Researcher: The target is a bacterial HicA family toxin from a type II toxin-antitoxin system: MKKYSSNKDINMLVRILLKKKGWSIKQGRHPRLITPSGIKITVPSTPSDCRAFKSFKMDIRRLKEL

The starting binder is an antibody Fv: VH: QVQLVQSGAEVKKPGASVKVSCRASGYTPPMPYDSWVRQAPGQGLEWMGWIFPKYNNTDYSQKLQGRVTMTTDTSTNTVYMELRTLQSDDTAVYYCARFYVVEDPDGTPKVPDVWGQGTTVTVSS VL: DVVMTQSPLSLPVTLGQPASISCRSSQSLLDSDGNTRLNWFQQGPGQSPRRLIYKVSNRDSGVPDRFSGSGSGTDFTLKISRVEAEDVGVYYCMQKRRLIWTFGGGTKVEIK

Modelled complex:
Amino acid sequence: MKKYSSNKDINMLVRILLKKKGWSIKQGRHPRLITPSGIKITVPSTPSDCRAFKSFKMDIRRLKEL
Amino acid sequence: QVQLVQSGAEVKKPGASVKVSCRASGYTPPMPYDSWVRQAPGQGLEWMGWIFPKYNNTDYSQKLQGRVTMTTDTSTNTVYMELRTLQSDDTAVYYCARFYVVEDPDGTPKVPDVWGQGTTVTVSS
Amino acid sequence: DVVMTQSPLSLPVTLGQPASISCRSSQSLLDSDGNTRLNWFQQGPGQSPRRLIYKVSNRDSGVPDRFSGSGSGTDFTLKISRVEAEDVGVYYCMQKRRLIWTFGGGTKVEIK
Repeated sequence: MKKYSSNKDINMLVRILLKKKGWSIKQGRHPRLITPSGIKITVPSTPSDCRAFKSFKMDIRRLKEL
Repeated sequence: QVQLVQSGAEVKKPGASVKVSCRASGYTPPMPYDSWVRQAPGQGLEWMGWIFPKYNNTDYSQKLQGRVTMTTDTSTNTVYMELRTLQSDDTAVYYCARFYVVEDPDGTPKVPDVWGQGTTVTVSS
Repeated sequence: DVVMTQSPLSLPVTLGQPASISCRSSQSLLDSDGNTRLNWFQQGPGQSPRRLIYKVSNRDSGVPDRFSGSGSGTDFTLKISRVEAEDVGVYYCMQKRRLIWTFGGGTKVEIK
């Protein structure tokens, strides 16, 4: 089971996205989620609270439009 | 309303560097990204690269890779484009453009683009 | 590398008449998610560029409905149903695929 974040909800969202067409992840020092339009974002790897998940989820919604 | 204001015109000698600023004001979208495009005199648009200020994440055109660096100062809402080792064919107007998501009152997403006024960089001996 | 080719390079048009601008890519612009990220930009004399059309056929806010985009795969068209004086300028197609932007060479629309 591959982990991208210490936050379980962020991990679940990333795994769901990677099953969809056009989403990918670029490995490196800091793994980056790549949108279908080619935008790279850093997955929050060690966030401290649930507001990190809500913020990340909203960023993903916005990224889908870009 | 987002507005982008770029730094003033520059005259440089071959071999020098230039750093153009692009300061955003007005509405501050939660997750914008910025693209830089240049236009040599009488020529078309040439893409240089993009920066995602929230993540300080960049990607550059292959032609300019190694000579260009884009950075952000989030405290001043400013993005910078630095082009090094200038030659005469780098003479151009340099534009920054910002893209971001807004929603209409009915929840329909829109992605407006806003452009800076351009910065003329002249490279001559 | 994707090459974007526009035609014509210069397009003199009588006011009120239609204009049509062609853009061809060297490879298909259809992404794996089913989107075709082909955009059209307008640059008036002495002005910054602005986007008119995104994803082949979607007009940006504030863009008059006399502008329309169409096409698929490698062949795309921008049409202006009735050219107005304010439409003078250079039009660029642009592809955005896998983080790389590529502009076409531009089409200069002039009133004759």

How does it sit on the target?

Modeller: Every structure and binding effect here is inferred by computation, not observed. Binder residues carry H: or L: for the heavy or light chain, target residues have no prefix, and numbering is sequential along each chain.

The heavy chain dominates. Along a target helix, H:Met31 rests on Asp59, Arg62 and Leu63, while CDR-H3 covers Arg62, Glu65 and neighbouring Leu66. Asp59 forms a salt bridge with H:Lys54 and a hydrogen bond with H:Tyr55. CDR-H2 also lines the strand from Ile39 to Ile41. The light chain touches Pro36, Ile39 and the Leu66 backbone. This design is our first template.

Researcher: Would H:Pro112 to Gly likely compromise the binder's hold?

Modeller: Unlikely; the predicted hold stays about the same. Neither residue makes lasting target contact, and CDR-H3 apparently tolerates glycine's flexibility here. The template keeps proline.

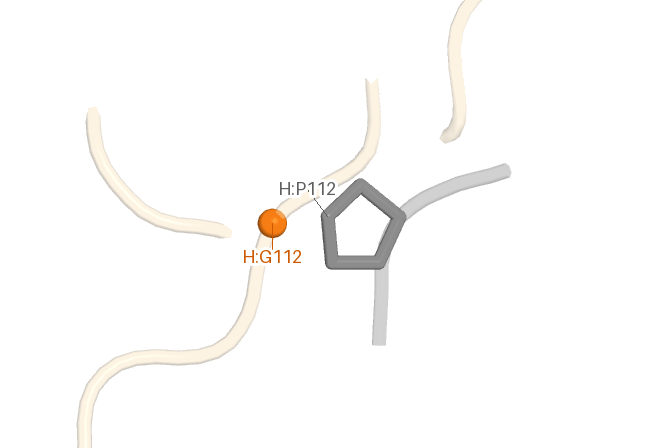
H:Pro112 to Gly, with the old side chain gray and the new orange; target residues, blue in close-ups, are too distant to appear. Only one of the repeated predictions is pictured each time, with dashes for its possible hydrogen bonds; some don't hold up in repeat predictions, and the text doesn't count them.

Researcher: Does L:Asp33 to Leu make this a weaker binder?

Modeller: No, predicted binding is essentially unchanged. This CDR-L1 position trades Pro36 for Lys64, while L:Arg37 gains a hydrogen bond to the Lys64 backbone and L:Leu99 meets Ser37. The rearrangement brings no clear benefit and is not kept.

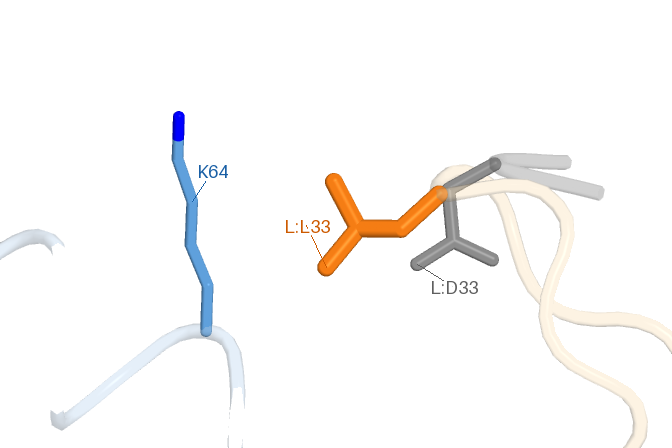
L:Asp33 to Leu near Lys64, with the old binder overlaid on the new pose.

Researcher: What do H:Lys54 to Ser, H:Tyr100 to Lys and L:Arg37 to Asn do to binding?

Modeller: They weaken predicted binding, and the mutant cannot be placed reliably. H:Tyr100 only grazes Leu66 in the template and L:Arg37 has no stable contact, so losing the H:Lys54 salt bridge to Asp59 is a plausible cause, though not an isolated one.

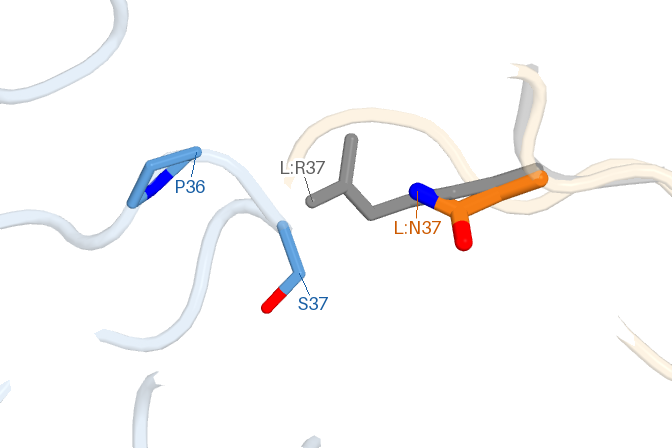
L:Arg37 to Asn near Pro36 and Ser37, with the mutant overlaid on the template's pose.

Researcher: What would you expect from H:Tyr33 to Leu with L:Arg98 to Leu?

Modeller: Expect roughly unchanged binding. The smaller H:Leu33 loses most of tyrosine's packing against Leu66, while either residue at L:98 merely brushes Ser37. The template stands.

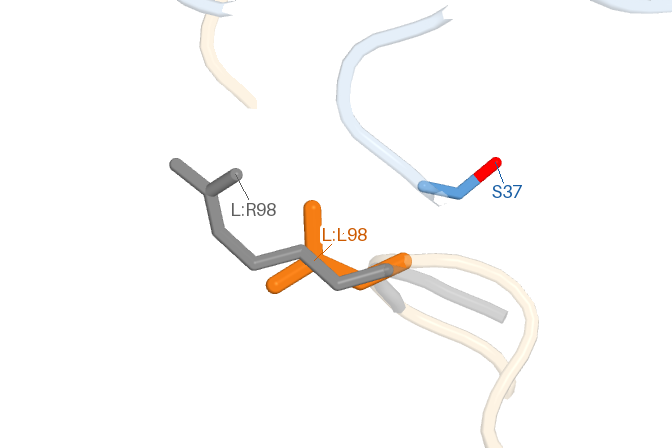
L:Arg98 to Leu near Ser37, with the old binder overlaid on the new pose.

Researcher: With H:Phe52 to Tyr and L:Arg37 to Lys, would the complex be more or less stable?

Modeller: About equally stable, as modelled. Both changes are conservative: an aromatic ring still covers hydrophobic Ile39 and Leu63, and L:37 stays positive without engaging the target. Neither is adopted.

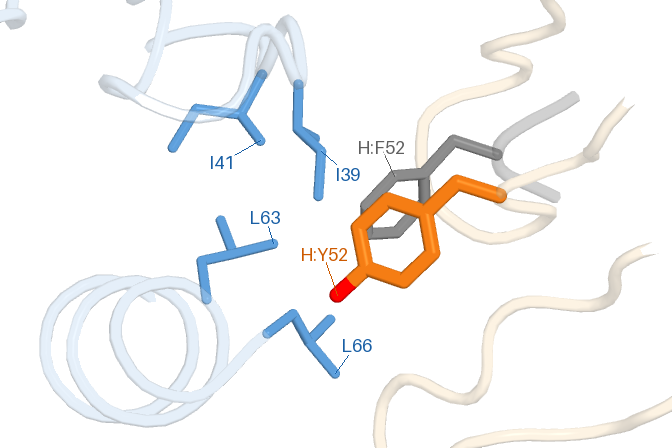
H:Phe52 to Tyr among Ile39, Ile41, Leu63 and Leu66.

Researcher: Relative to the template, is the mutant with H:Pro109 to Ser, L:Ser32 to Arg and L:Leu99 to Ile tighter or looser?

Modeller: Neither; computed affinity roughly matches, so the template stays. H:109 still meets Glu65, and L:32 still skims Lys21 and Gly22. L:99 shifts from Ile39 to Gly38 and forms a backbone hydrogen bond with Ser37. H:Glu103 gains a salt bridge to Arg62, without evident net advantage.

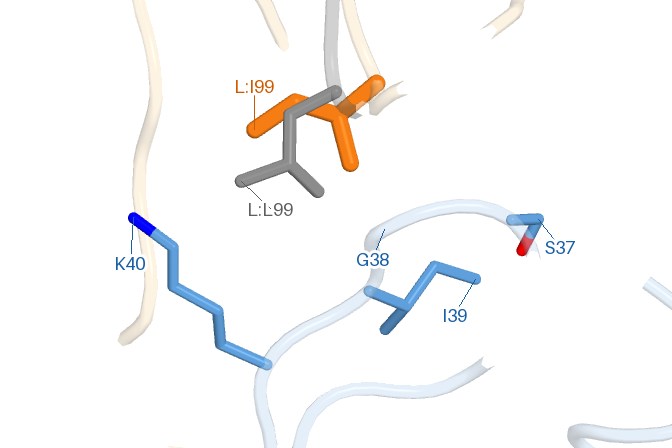
L:Leu99 to Ile beside Ser37, Gly38, Ile39 and Lys40.

Researcher: Would H:Phe52 to Trp, H:Val101 to His and L:Arg37 to Tyr likely compromise the hold?

Modeller: Yes, the predicted hold weakens, and no trustworthy pose emerges. In the template, H:Phe52 lies against Ile39 and Leu63, and H:Val101 against Arg62, Glu65 and Leu66. Larger side chains may crowd these sites, although removing the light-chain charge could also matter.

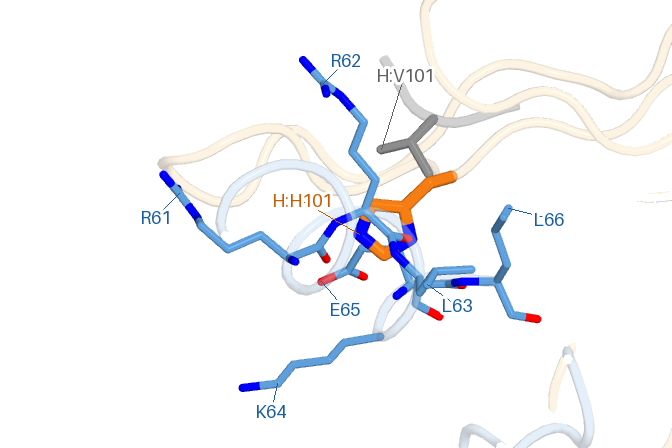
H:Val101 to His near Arg62, Glu65 and Leu66, with the mutant overlaid on the template's pose.

Researcher: Do L:Asp33 to Glu and L:Leu99 to Gly make it a weaker binder?

Modeller: No, modelled binding is about the same. The longer glutamate keeps Pro36 and reaches Trp23, hydrogen bonding to it. L:Ser32 engages Lys21 and H:Tyr55 meets Thr42, but glycine gives up the packing on Ile39. Gains and losses may cancel, and the template stands.

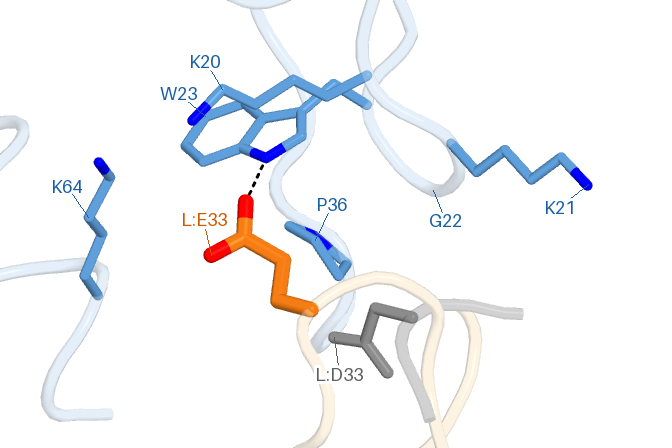
L:Asp33 to Glu near Lys21, Trp23 and Pro36.

Researcher: What do H:Thr58 to Lys and H:Pro109 to Leu do to binding?

Modeller: They strengthen predicted binding, and both enter the template. H:Leu109 keeps Glu65 and adds Arg61, whose long side chain offers nonpolar surface. The H:Gly107 backbone also hydrogen bonds to Arg61, and H:Tyr55 reaches Leu63, though H:Val101 leaves Glu65. Better coverage of the helix may explain the gain, but H:Lys58, despite lacking steady contact, could contribute.

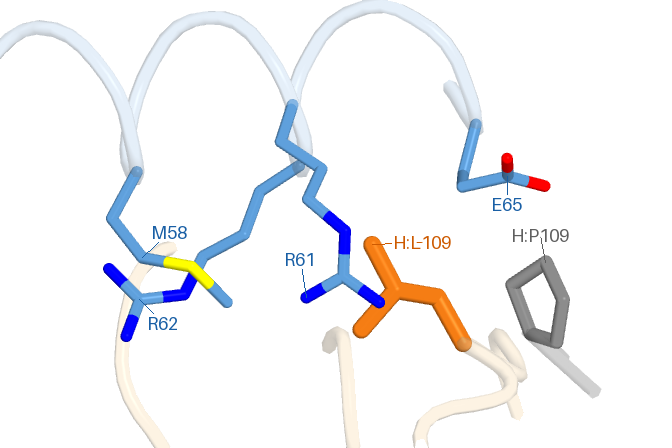
H:Pro109 to Leu beside Met58, Arg61, Arg62 and Glu65.

Researcher: What would you expect from H:Asn57 to Ile, H:Val111 to Arg and L:Leu99 to Pro?

Modeller: Expect weaker binding, likely. H:Arg111 gains a salt bridge and hydrogen bond with Glu65 but leaves Leu66. H:Ile57 lies along the strand, yet its side chain cannot hydrogen bond to the Lys40 backbone. L:Pro99 loses Ile39 and the current template's backbone bond to Ser37, and H:Phe52 slips off Ile39 and Leu66. These losses probably outweigh the new charge pair.

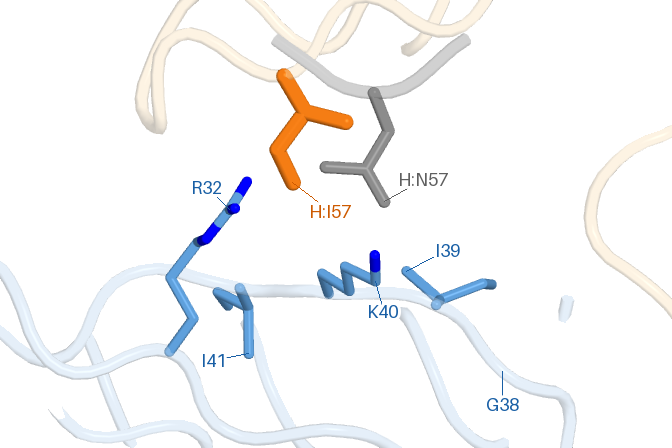
H:Asn57 to Ile beside Ile39, Lys40 and Ile41.

Researcher: With H:Glu103 to Ser and H:Leu109 to Ile, would the complex be more or less stable?

Modeller: Less stable, by prediction. Isoleucine retains Arg61 and Glu65 and also touches Arg62, but the short, neutral serine loses the salt bridge H:Glu103 makes with Arg61 in this template. That loss seems the likelier cause, although isoleucine's different branching may share the blame.

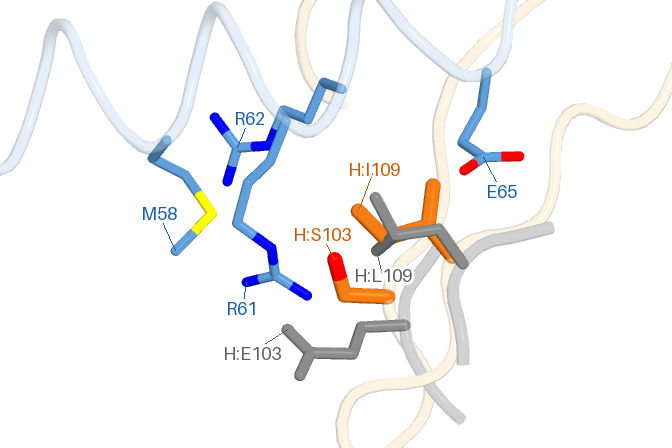
H:Glu103 to Ser and H:Leu109 to Ile near Arg61, Arg62 and Glu65.

Researcher: Relative to the template, is the H:Pro32 to Tyr mutant tighter or looser?

Modeller: Tighter, as computed, and it becomes the template. The contacts do not explain this: neither residue steadily touches the target, H:Pro30 loses Arg62, and L:Leu99 loses Ser37 and Ile39. Replacing a rigid proline might let CDR-H1 settle more comfortably.

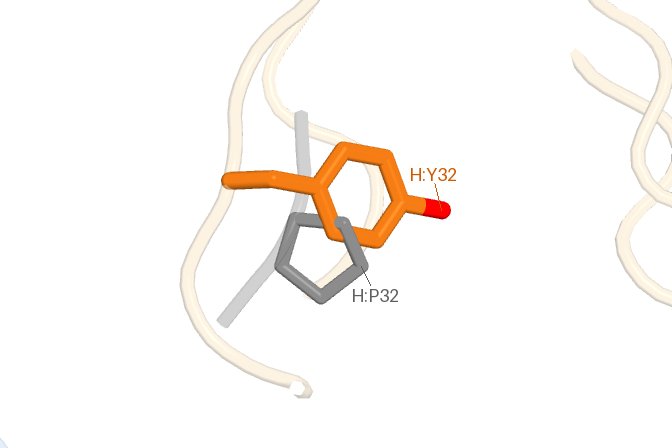
H:Pro32 to Tyr, with no target residue near enough to show.

Researcher: Would H:Phe52 to Val, H:Asn57 to Ser and H:Thr108 to Ser likely compromise the hold?

Modeller: Unlikely; the hold is predicted to tighten, and all three join the template. Valine keeps Ile39 while releasing Leu63 and Leu66, H:Ser57 preserves the bond to the Lys40 backbone, and H:Ser108 grazes Arg61. Some other packing near the helix goes, but H:Trp50 gains Gly38, L:Arg98 gains Ser37, and H:Pro30 regains Arg62. Smaller side chains may seat CDR-H2 better against the strand, though no single change can take credit.

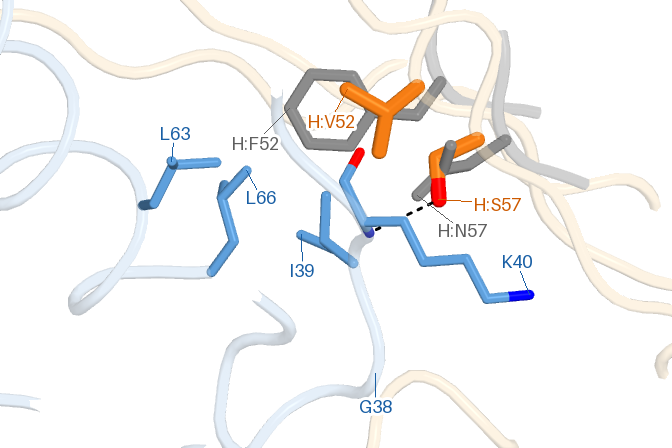
H:Phe52 to Val and H:Asn57 to Ser near Gly38, Ile39, Lys40, Leu63 and Leu66.

Researcher: Do H:Pro112 to Gly and L:Asp33 to Asn make this a weaker binder?

Modeller: Yes, weaker in the prediction. Neither position holds the target before or after, yet the H:Glu103 salt bridge to Arg61 disappears, as does packing by H:Pro30 and L:Arg98, while H:Leu109 picks up Arg62. The effect looks indirect. Glycine alone is neutral in the starting design, so the asparagine, the pairing or the newer template may matter.

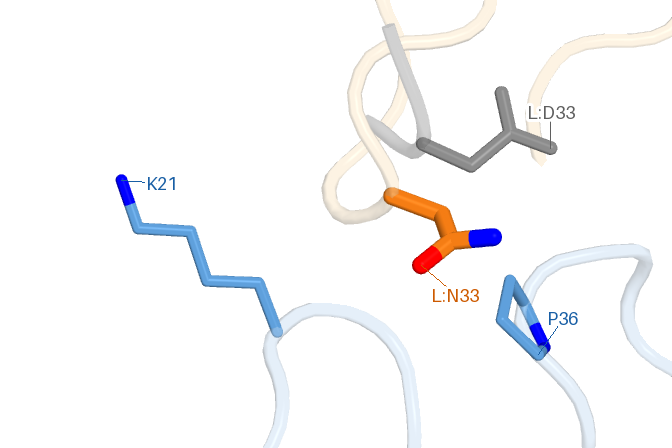
L:Asp33 to Asn near Lys21 and Pro36.

Researcher: What do H:Pro30 to Leu and H:Tyr55 to Trp do to binding?

Modeller: They greatly weaken predicted binding, leaving no dependable pose. Tyrosine rests on Ile41 and hydrogen bonds to Asp59; tryptophan is bulkier and lacks its hydroxyl, so it may not fill both roles. Replacing the proline against Arg62 could also disturb CDR-H1.

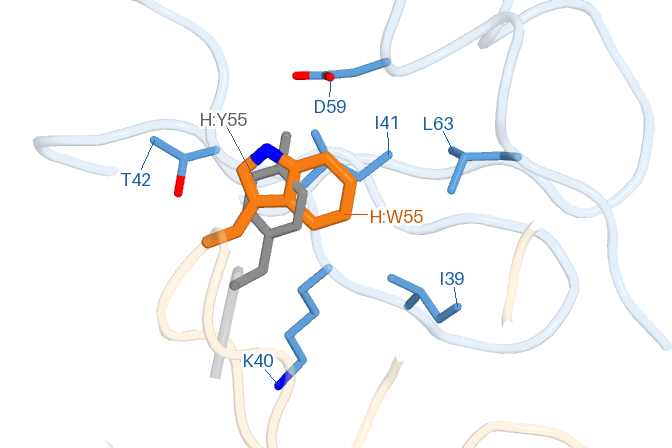
H:Tyr55 to Trp among Ile39, Ile41, Asp59 and Leu63.

Researcher: What would you expect from H:Tyr33 to Leu alone?

Modeller: Expect weaker binding, probably. Leucine still meets Leu66, but L:Arg98 leaves Ser37 and L:Leu99 moves from Ile39 to Gly38. New packing at Pro36 and Asp59 apparently does not compensate. Since this change is tolerated alongside L:Arg98 to Leu in the starting design, the ring's value seems to depend on its surroundings.

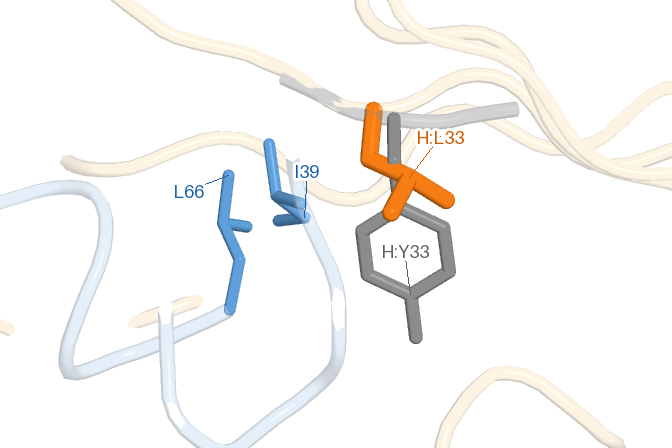
H:Tyr33 to Leu beside Ile39 and Leu66.

Researcher: With H:Met31 to Leu and H:Tyr55 to Arg, would the complex be more or less stable?

Modeller: Far less stable, as modelled. H:Leu31 keeps Arg62 and Leu63 but trades Asp59 for Leu66. H:Arg55 keeps Ile41 and forms a salt bridge with Asp59, while H:Lys54 loses its own. The adjacent positive charges may compete for the same carboxylate, though losing methionine's flexible reach could also hurt.

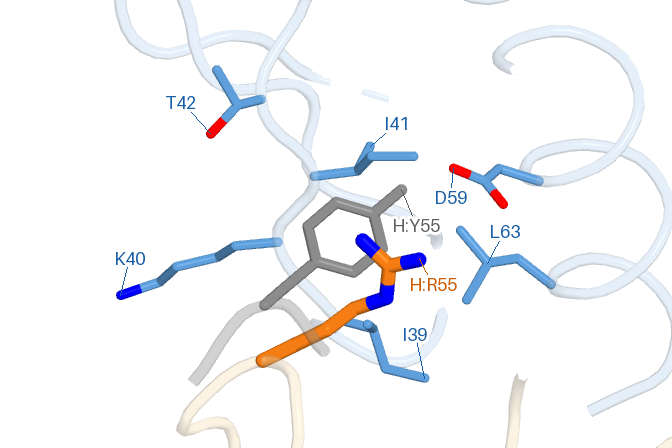
H:Tyr55 to Arg among Ile39, Ile41, Asp59 and Leu63.

Researcher: Relative to the template, is the mutant with H:Tyr55 to Met and H:Ser57 to Ile tighter or looser?

Modeller: Much looser by prediction, with no convincing placement on the target. The template's hydroxyls bond to Asp59 and the Lys40 backbone, and these nonpolar replacements probably strip CDR-H2 of those anchors.

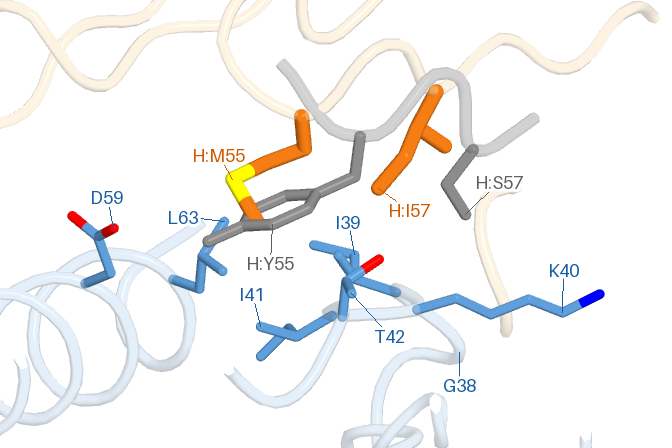
H:Tyr55 to Met and H:Ser57 to Ile near Lys40, Ile41 and Asp59.

Researcher: Which design is best overall?

Modeller: The template carrying H:Pro32 to Tyr, H:Phe52 to Val, H:Asn57 to Ser, H:Thr58 to Lys, H:Thr108 to Ser and H:Pro109 to Leu. Its predicted binding is far better than the starting design's, with moderate confidence in the interface.

Its sequence is: VH: QVQLVQSGAEVKKPGASVKVSCRASGYTPPMYYDSWVRQAPGQGLEWMGWIVPKYNSKDYSQKLQGRVTMTTDTSTNTVYMELRTLQSDDTAVYYCARFYVVEDPDGSLKVPDVWGQGTTVTVSS VL: DVVMTQSPLSLPVTLGQPASISCRSSQSLLDSDGNTRLNWFQQGPGQSPRRLIYKVSNRDSGVPDRFSGSGSGTDFTLKISRVEAEDVGVYYCMQKRRLIWTFGGGTKVEIK

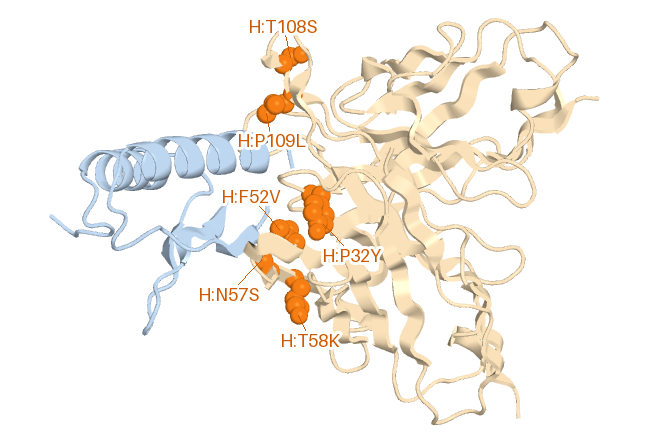
The final complex, with the target pale blue, the binder pale orange and side chains that differ from the start as orange spheres.

Researcher: What does this target want from a binder?

Modeller: The predictions favor a heavy chain spanning the helix and the Ile39 strand. Around Asp59, they favor flexible H:Met31, positive H:Lys54 and H:Tyr55 with its ring and hydroxyl. Along the strand, they favor H:Trp50, a compact hydrophobic residue at H:52 and a small hydrogen-bonding one at H:57. On the helix, acidic H:Glu103 and aliphatic H:Leu109 suit Arg61, while H:Val101 and H:Tyr33 cover Leu66. Tyrosine is preferred over proline at H:32, apparently indirectly. The light-chain edge tolerates several changes without predicted gain.

Above all, avoid replacing H:Tyr55: every mutant doing so has far weaker predicted binding, although each carries another change. With the same caution about combined changes, avoid isoleucine at H:57, tryptophan at H:52, extra bulk at H:101, and losing the H:Lys54 or H:Glu103 salt bridge.